Target, an actinomycete (S)-ureidoglycine aminohydrolase cupin domain-containing protein: MVGDKAVGEVHWVRTTAADEGKTLFIGLWRSDEQTFPYPFNQDETIHVLEGELLVEYPSGEKVTFVAGDIASFTKGTTTTWTVVKPFKKLFVISD

Starting minibinder, 64 residues: SNFEEVEEGVYPVRSEEEAGMLQHEFIQAAIPELDPDIETTMRFYLIEKDGELYLRAIVRRRER

The binder's second strand pairs with the target's strand from Lys5 to Trp12, while its first helix lies across a neighbouring surface that includes target Phe25, Trp29 and Pro37 to Pro39. Nothing here is assayed: all structures and effects on binding are model predictions.

Each mutant is made from the baseline, the best binder so far, and only improvements are carried forward.

## Mutant 1

Problem: With glycine 20 to asparagine and threonine 41 to isoleucine, does the binder hold the target more tightly?

Solution: Seemingly not; its predicted grip stays similar. On the helix, Asn20 hydrogen-bonds to target Gln34 and rests against Phe36, both of which glycine hardly reaches. On the strand, Ile41 trades a hydrogen bond to target His11 for packing. The effects may cancel, or both may be small.

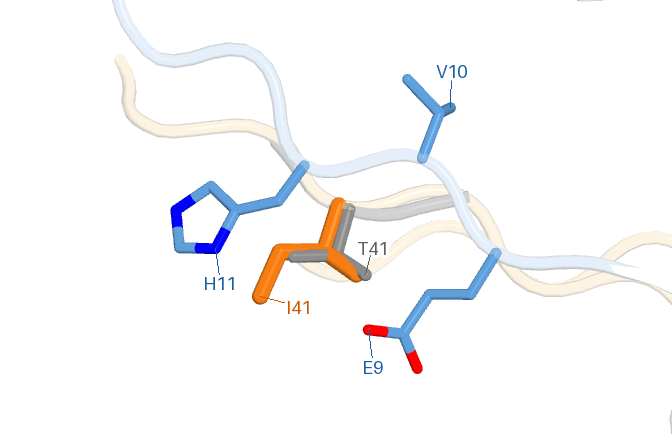
Threonine 41 to isoleucine beside target Glu9, Val10 and His11, with the old side chain gray, the new orange and target residues blue. Each close-up shows one of several predicted models, with close polar atoms joined by dashes; the text counts only contacts that most of the models share.

## Mutant 2

Problem: Do glycine 20 to tyrosine and glutamine 28 to glutamate favour or disfavour binding?

Solution: They are predicted to disfavour it. Tyr20 reaches target Val7, Gln34 and Phe36, hydrogen-bonding to Gln34, while position 28 remains peripheral. The added contacts do not explain the decline, and neither substitution can be singled out.

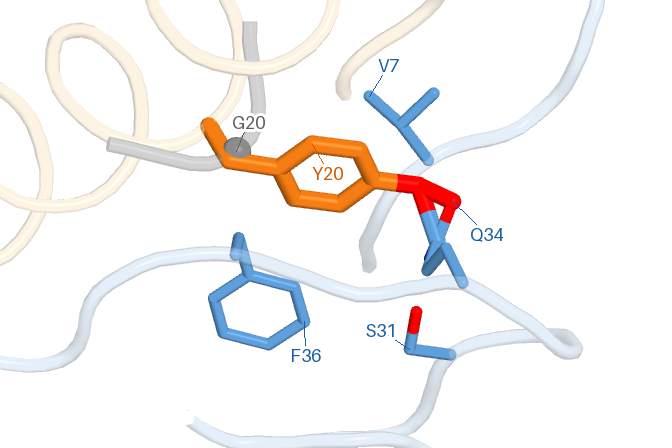
Glycine 20 to tyrosine near target Val7, Gln34 and Phe36.

## Mutant 3

Problem: Is the interaction likely to be reinforced by threonine 40 to tyrosine?

Solution: Yes, it is predicted to strengthen, and this mutant becomes the baseline. Both residues pair with target Trp12 through the backbone and pack against it, but an aromatic ring plausibly covers the indole better. The adjoining binder loop also gains contacts with target Thr15 and Thr16.

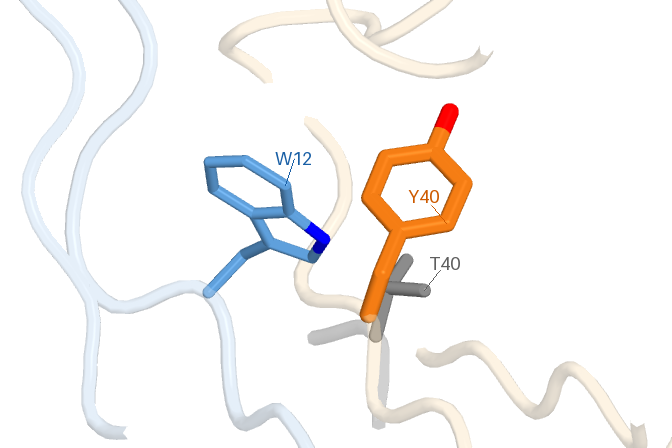
Threonine 40 to tyrosine beside target Trp12.

## Mutant 4

Problem: Could proline 36 to phenylalanine weaken the interaction?

Solution: Yes, the predicted weakening is large. This loop position exchanges contact with target Thr16 for Ala17. Proline restricts the backbone, so it may hold the loop in a shape that phenylalanine cannot maintain.

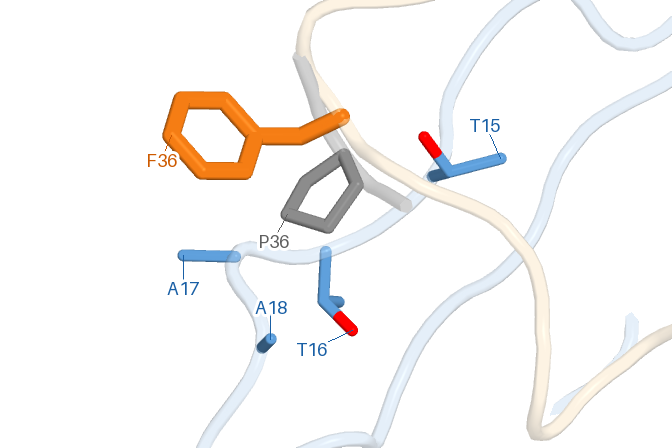
Proline 36 to phenylalanine near target Thr16 and Ala17.

## Mutant 5

Problem: How does a mutant with glutamate 17 to aspartate and glutamine 23 to glutamate compare with the baseline in affinity?

Solution: Its predicted affinity matches closely. On the helix, the shorter Asp17 only grazes target Pro37, where glutamate packs. Glu23 preserves the hydrogen bond to target Trp29, as either an amide or a carboxylate can accept one from an indole.

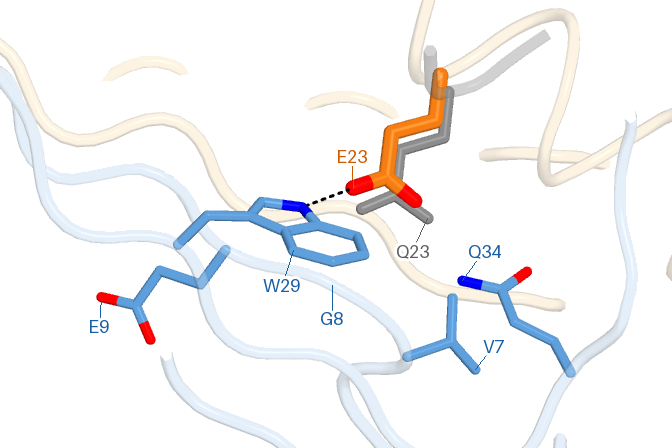
Glutamine 23 to glutamate near target Val7, Trp29 and Gln34.

## Mutant 6

Problem: Does glutamate 17 to isoleucine tighten the binder's hold?

Solution: Seemingly not; the modelled grip is similar. Ile17 merely brushes target Thr35, Phe36 and Pro37, suggesting that glutamate's packing on Pro37 is dispensable.

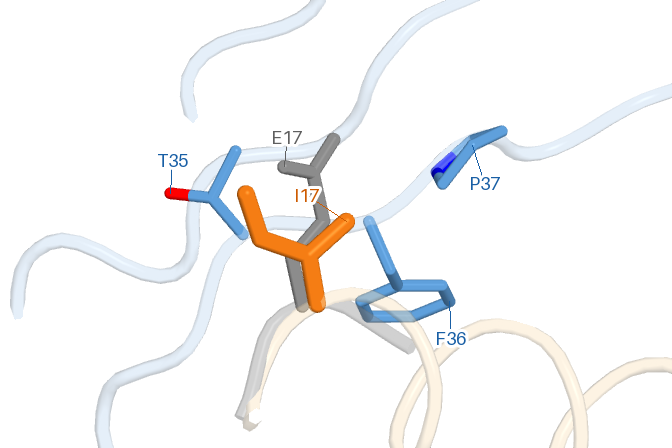
Glutamate 17 to isoleucine near target Thr35, Phe36 and Pro37.

## Mutant 7

Problem: Does methionine 21 to isoleucine favour or disfavour binding?

Solution: It is predicted to disfavour binding. Both side chains touch target Pro37, so the contacts offer no clear cause. Beta-branched isoleucine may suit this helical position less well than flexible methionine.

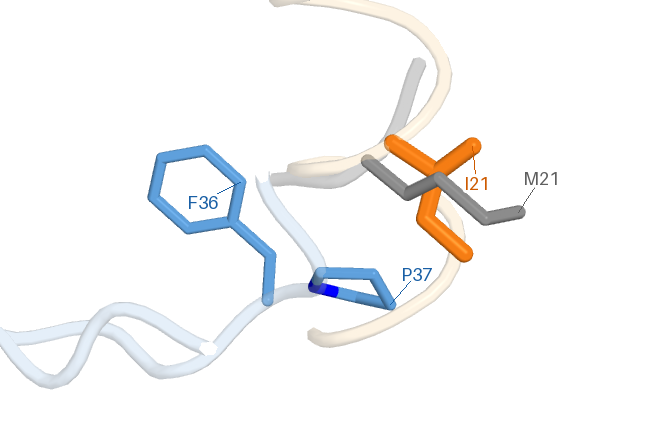
Methionine 21 to isoleucine beside target Phe36 and Pro37.

## Mutant 8

Problem: Is tyrosine 40 to serine likely to reinforce the interaction?

Solution: No, it is predicted to undermine it. Ser40 keeps the backbone pairing with target Trp12 but no longer packs against it, and binder Met42 loses that contact too. Serine is probably too small to cover the ring.

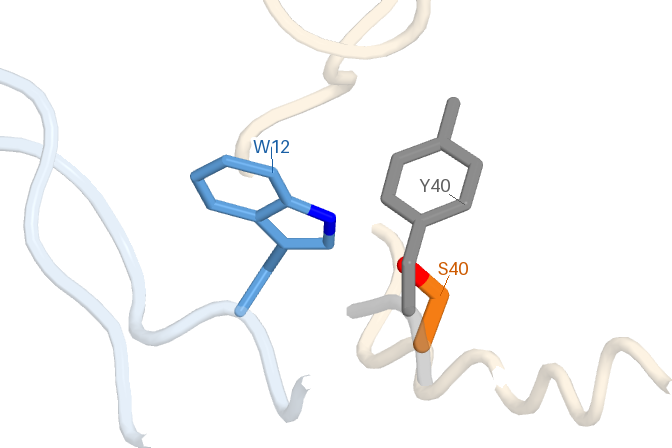
Tyrosine 40 to serine beside target Trp12.

## Mutant 9

Problem: Could isoleucine 27 to leucine with tyrosine 40 to tryptophan weaken the interaction?

Solution: Yes, weaker binding is predicted. Trp40 still contacts target Trp12, but the helix's Leu27 retains only target Val10, and binder Met42 also leaves Trp12. Packing around the indole may suffer, through either substitution or both.

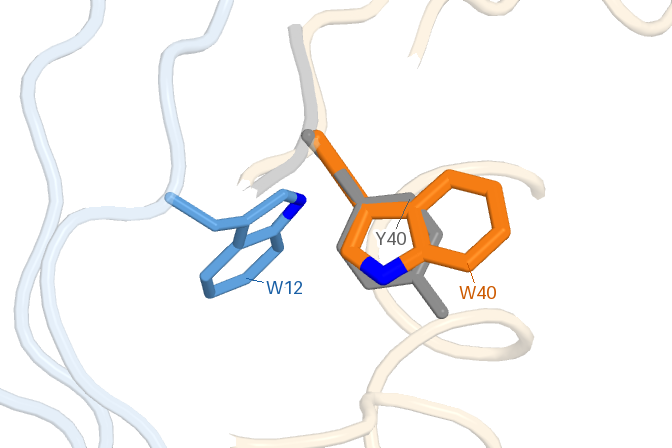
Tyrosine 40 to tryptophan beside target Trp12.

## Mutant 10

Problem: How does the histidine 24 to tryptophan mutant compare with the baseline in affinity?

Solution: It is predicted to fall short. From the helix, His24 packs against target Tyr38 and Pro39 and hydrogen-bonds to the Pro39 backbone. Trp24 keeps Tyr38 and reaches Ile93 but loses Pro39. The extra bulk apparently cannot replace a well-placed polar contact.

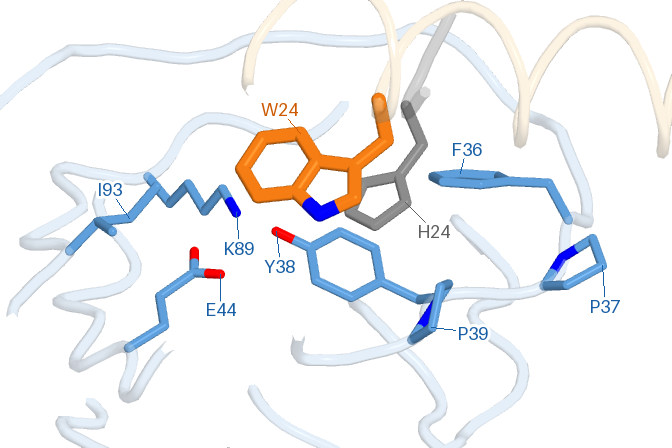
Histidine 24 to tryptophan near target Tyr38, Pro39 and Ile93.

## Mutant 11

Problem: Does the isoleucine 31 to methionine mutant hold the target more tightly?

Solution: Seemingly yes; its predicted grip improves, making it the baseline. This helical position meets target Trp12, Phe25 and Ile93 before and after, so methionine may simply mould better to that hydrophobic patch. Binder Gln28 also gains a hydrogen bond to target Asn41.

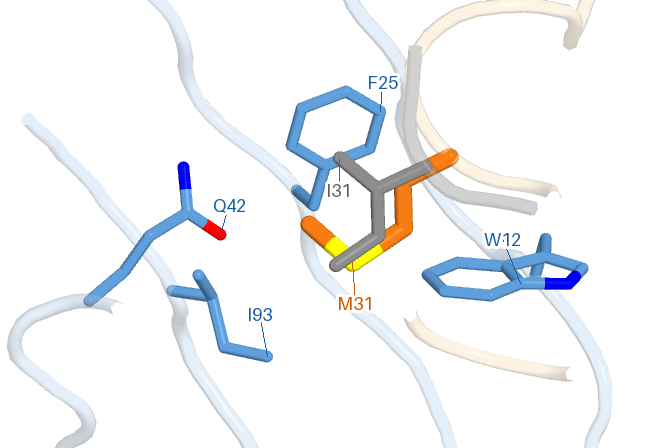
Isoleucine 31 to methionine near target Trp12, Phe25 and Ile93.

## Mutant 12

Problem: Do threonine 41 to lysine and methionine 42 to glutamine favour or disfavour binding?

Solution: They are predicted to favour it, and both enter the baseline. Lys41 lies against target His11, as threonine does. Binder Gln42 keeps the backbone pairing and packing with target Val10, while replacing methionine's packing on Trp12 with a hydrogen bond. That bond may help, but neither substitution is tested alone.

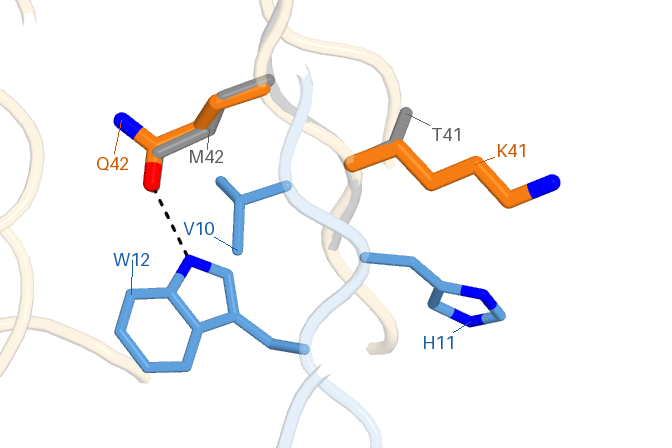
Threonine 41 to lysine and methionine 42 to glutamine along target Val10, His11 and Trp12.

## Mutant 13

Problem: Is glutamate 17 to glutamine likely to reinforce the interaction?

Solution: No, it is predicted to undermine it. Gln17 loses the packing on target Pro37. Yet aspartate and isoleucine lose it without penalty on an earlier baseline, and isoleucine is also uncharged, so neither contact nor charge explains this result.

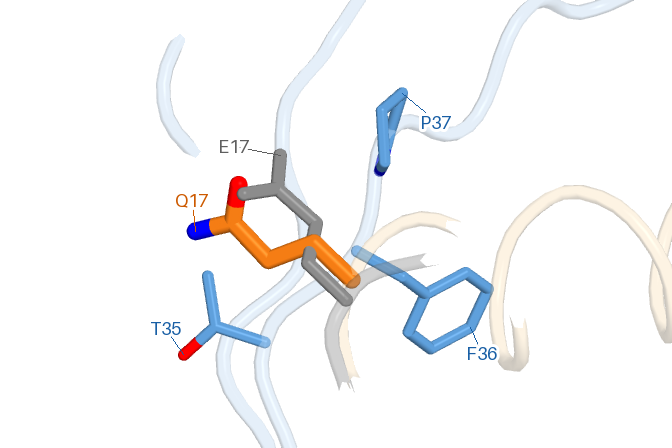
Glutamate 17 to glutamine near target Thr35, Phe36 and Pro37.

## Mutant 14

Problem: Could lysine 41 to glutamine weaken the interaction?

Solution: Unlikely; predicted binding stays similar. Gln41 still packs against target His11 and adds a hydrogen bond to it. Neither that bond nor lysine's charge seems decisive.

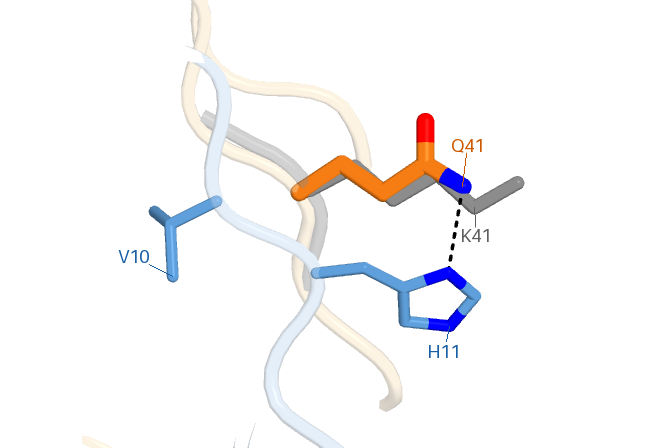
Lysine 41 to glutamine beside target Val10 and His11.

## Mutant 15

Problem: How does a mutant with proline 32 to leucine and tyrosine 40 to glutamate compare with the baseline in affinity?

Solution: It is predicted to fall far short. Helix position 32 has no lasting target contact either way. Glu40 still touches target Trp12, but puts a charge where an aromatic ring was, and binder Glu16 loses its salt bridge to target Lys5. Poorer cover for Trp12, an altered helix, or both could be responsible.

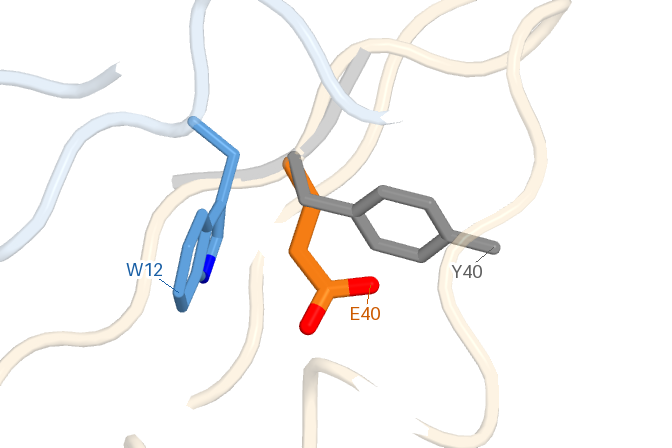
Tyrosine 40 to glutamate beside target Trp12.

## Mutant 16

Problem: Does glutamine 23 to isoleucine give a tighter hold on the target?

Solution: Seemingly not; the predicted grip loosens greatly. Ile23 still packs against target Val7 but cannot hydrogen-bond to Trp29. Since glutamate keeps that bond and is tolerated in mutant 5, an acceptor here probably matters.

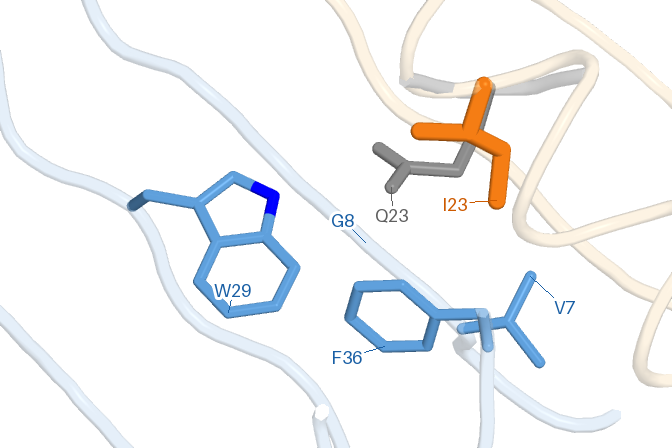
Glutamine 23 to isoleucine near target Val7 and Trp29.

## The resulting design

The best design is mutant 12, which carries Met31, Tyr40, Lys41 and Gln42. It is predicted to bind far better than the starting binder, with a confidently modelled interface.

Final sequence: SNFEEVEEGVYPVRSEEEAGMLQHEFIQAAMPELDPDIEYKQRFYLIEKDGELYLRAIVRRRER

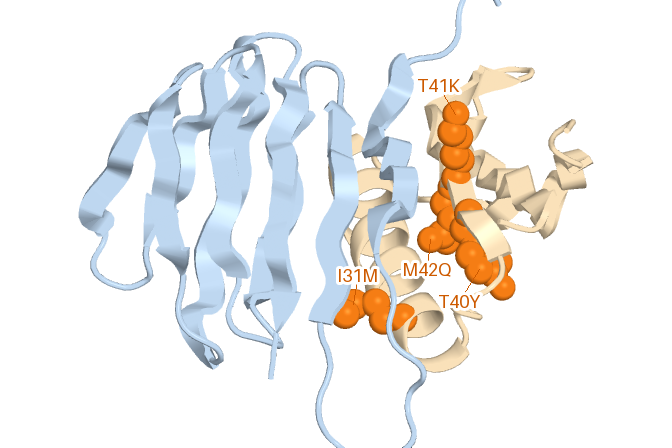
The final complex, with the target pale blue, the binder pale orange and side chains that differ from the start as orange spheres.

## What the target wants

The predictions favour a binder strand whose positions 40, 42, 44 and 46 pair with the target's backbone, together with close packing around target Trp12. Tyrosine suits binder position 40, and flexible, hydrophobic methionine suits 31, with Ile27 alongside. Glutamine at 42 offers a hydrogen bond to Trp12, though its benefit is seen only together with Lys41, a position that accepts glutamine equally well.

On the helix, the predictions favour an acceptor at 23 for target Trp29, histidine at 24 for the target Pro39 backbone, and methionine at 21 against target Pro37. They also favour keeping proline at 36 in the loop.

The substitutions predicted to be most harmful on their own are phenylalanine at 36 and isoleucine at 23. Serine at 40, tryptophan at 24, isoleucine at 21 and glutamine at 17 are also best avoided. Tyrosine at 20 and tryptophan or glutamate at 40 are suspect, but appear only in double mutants.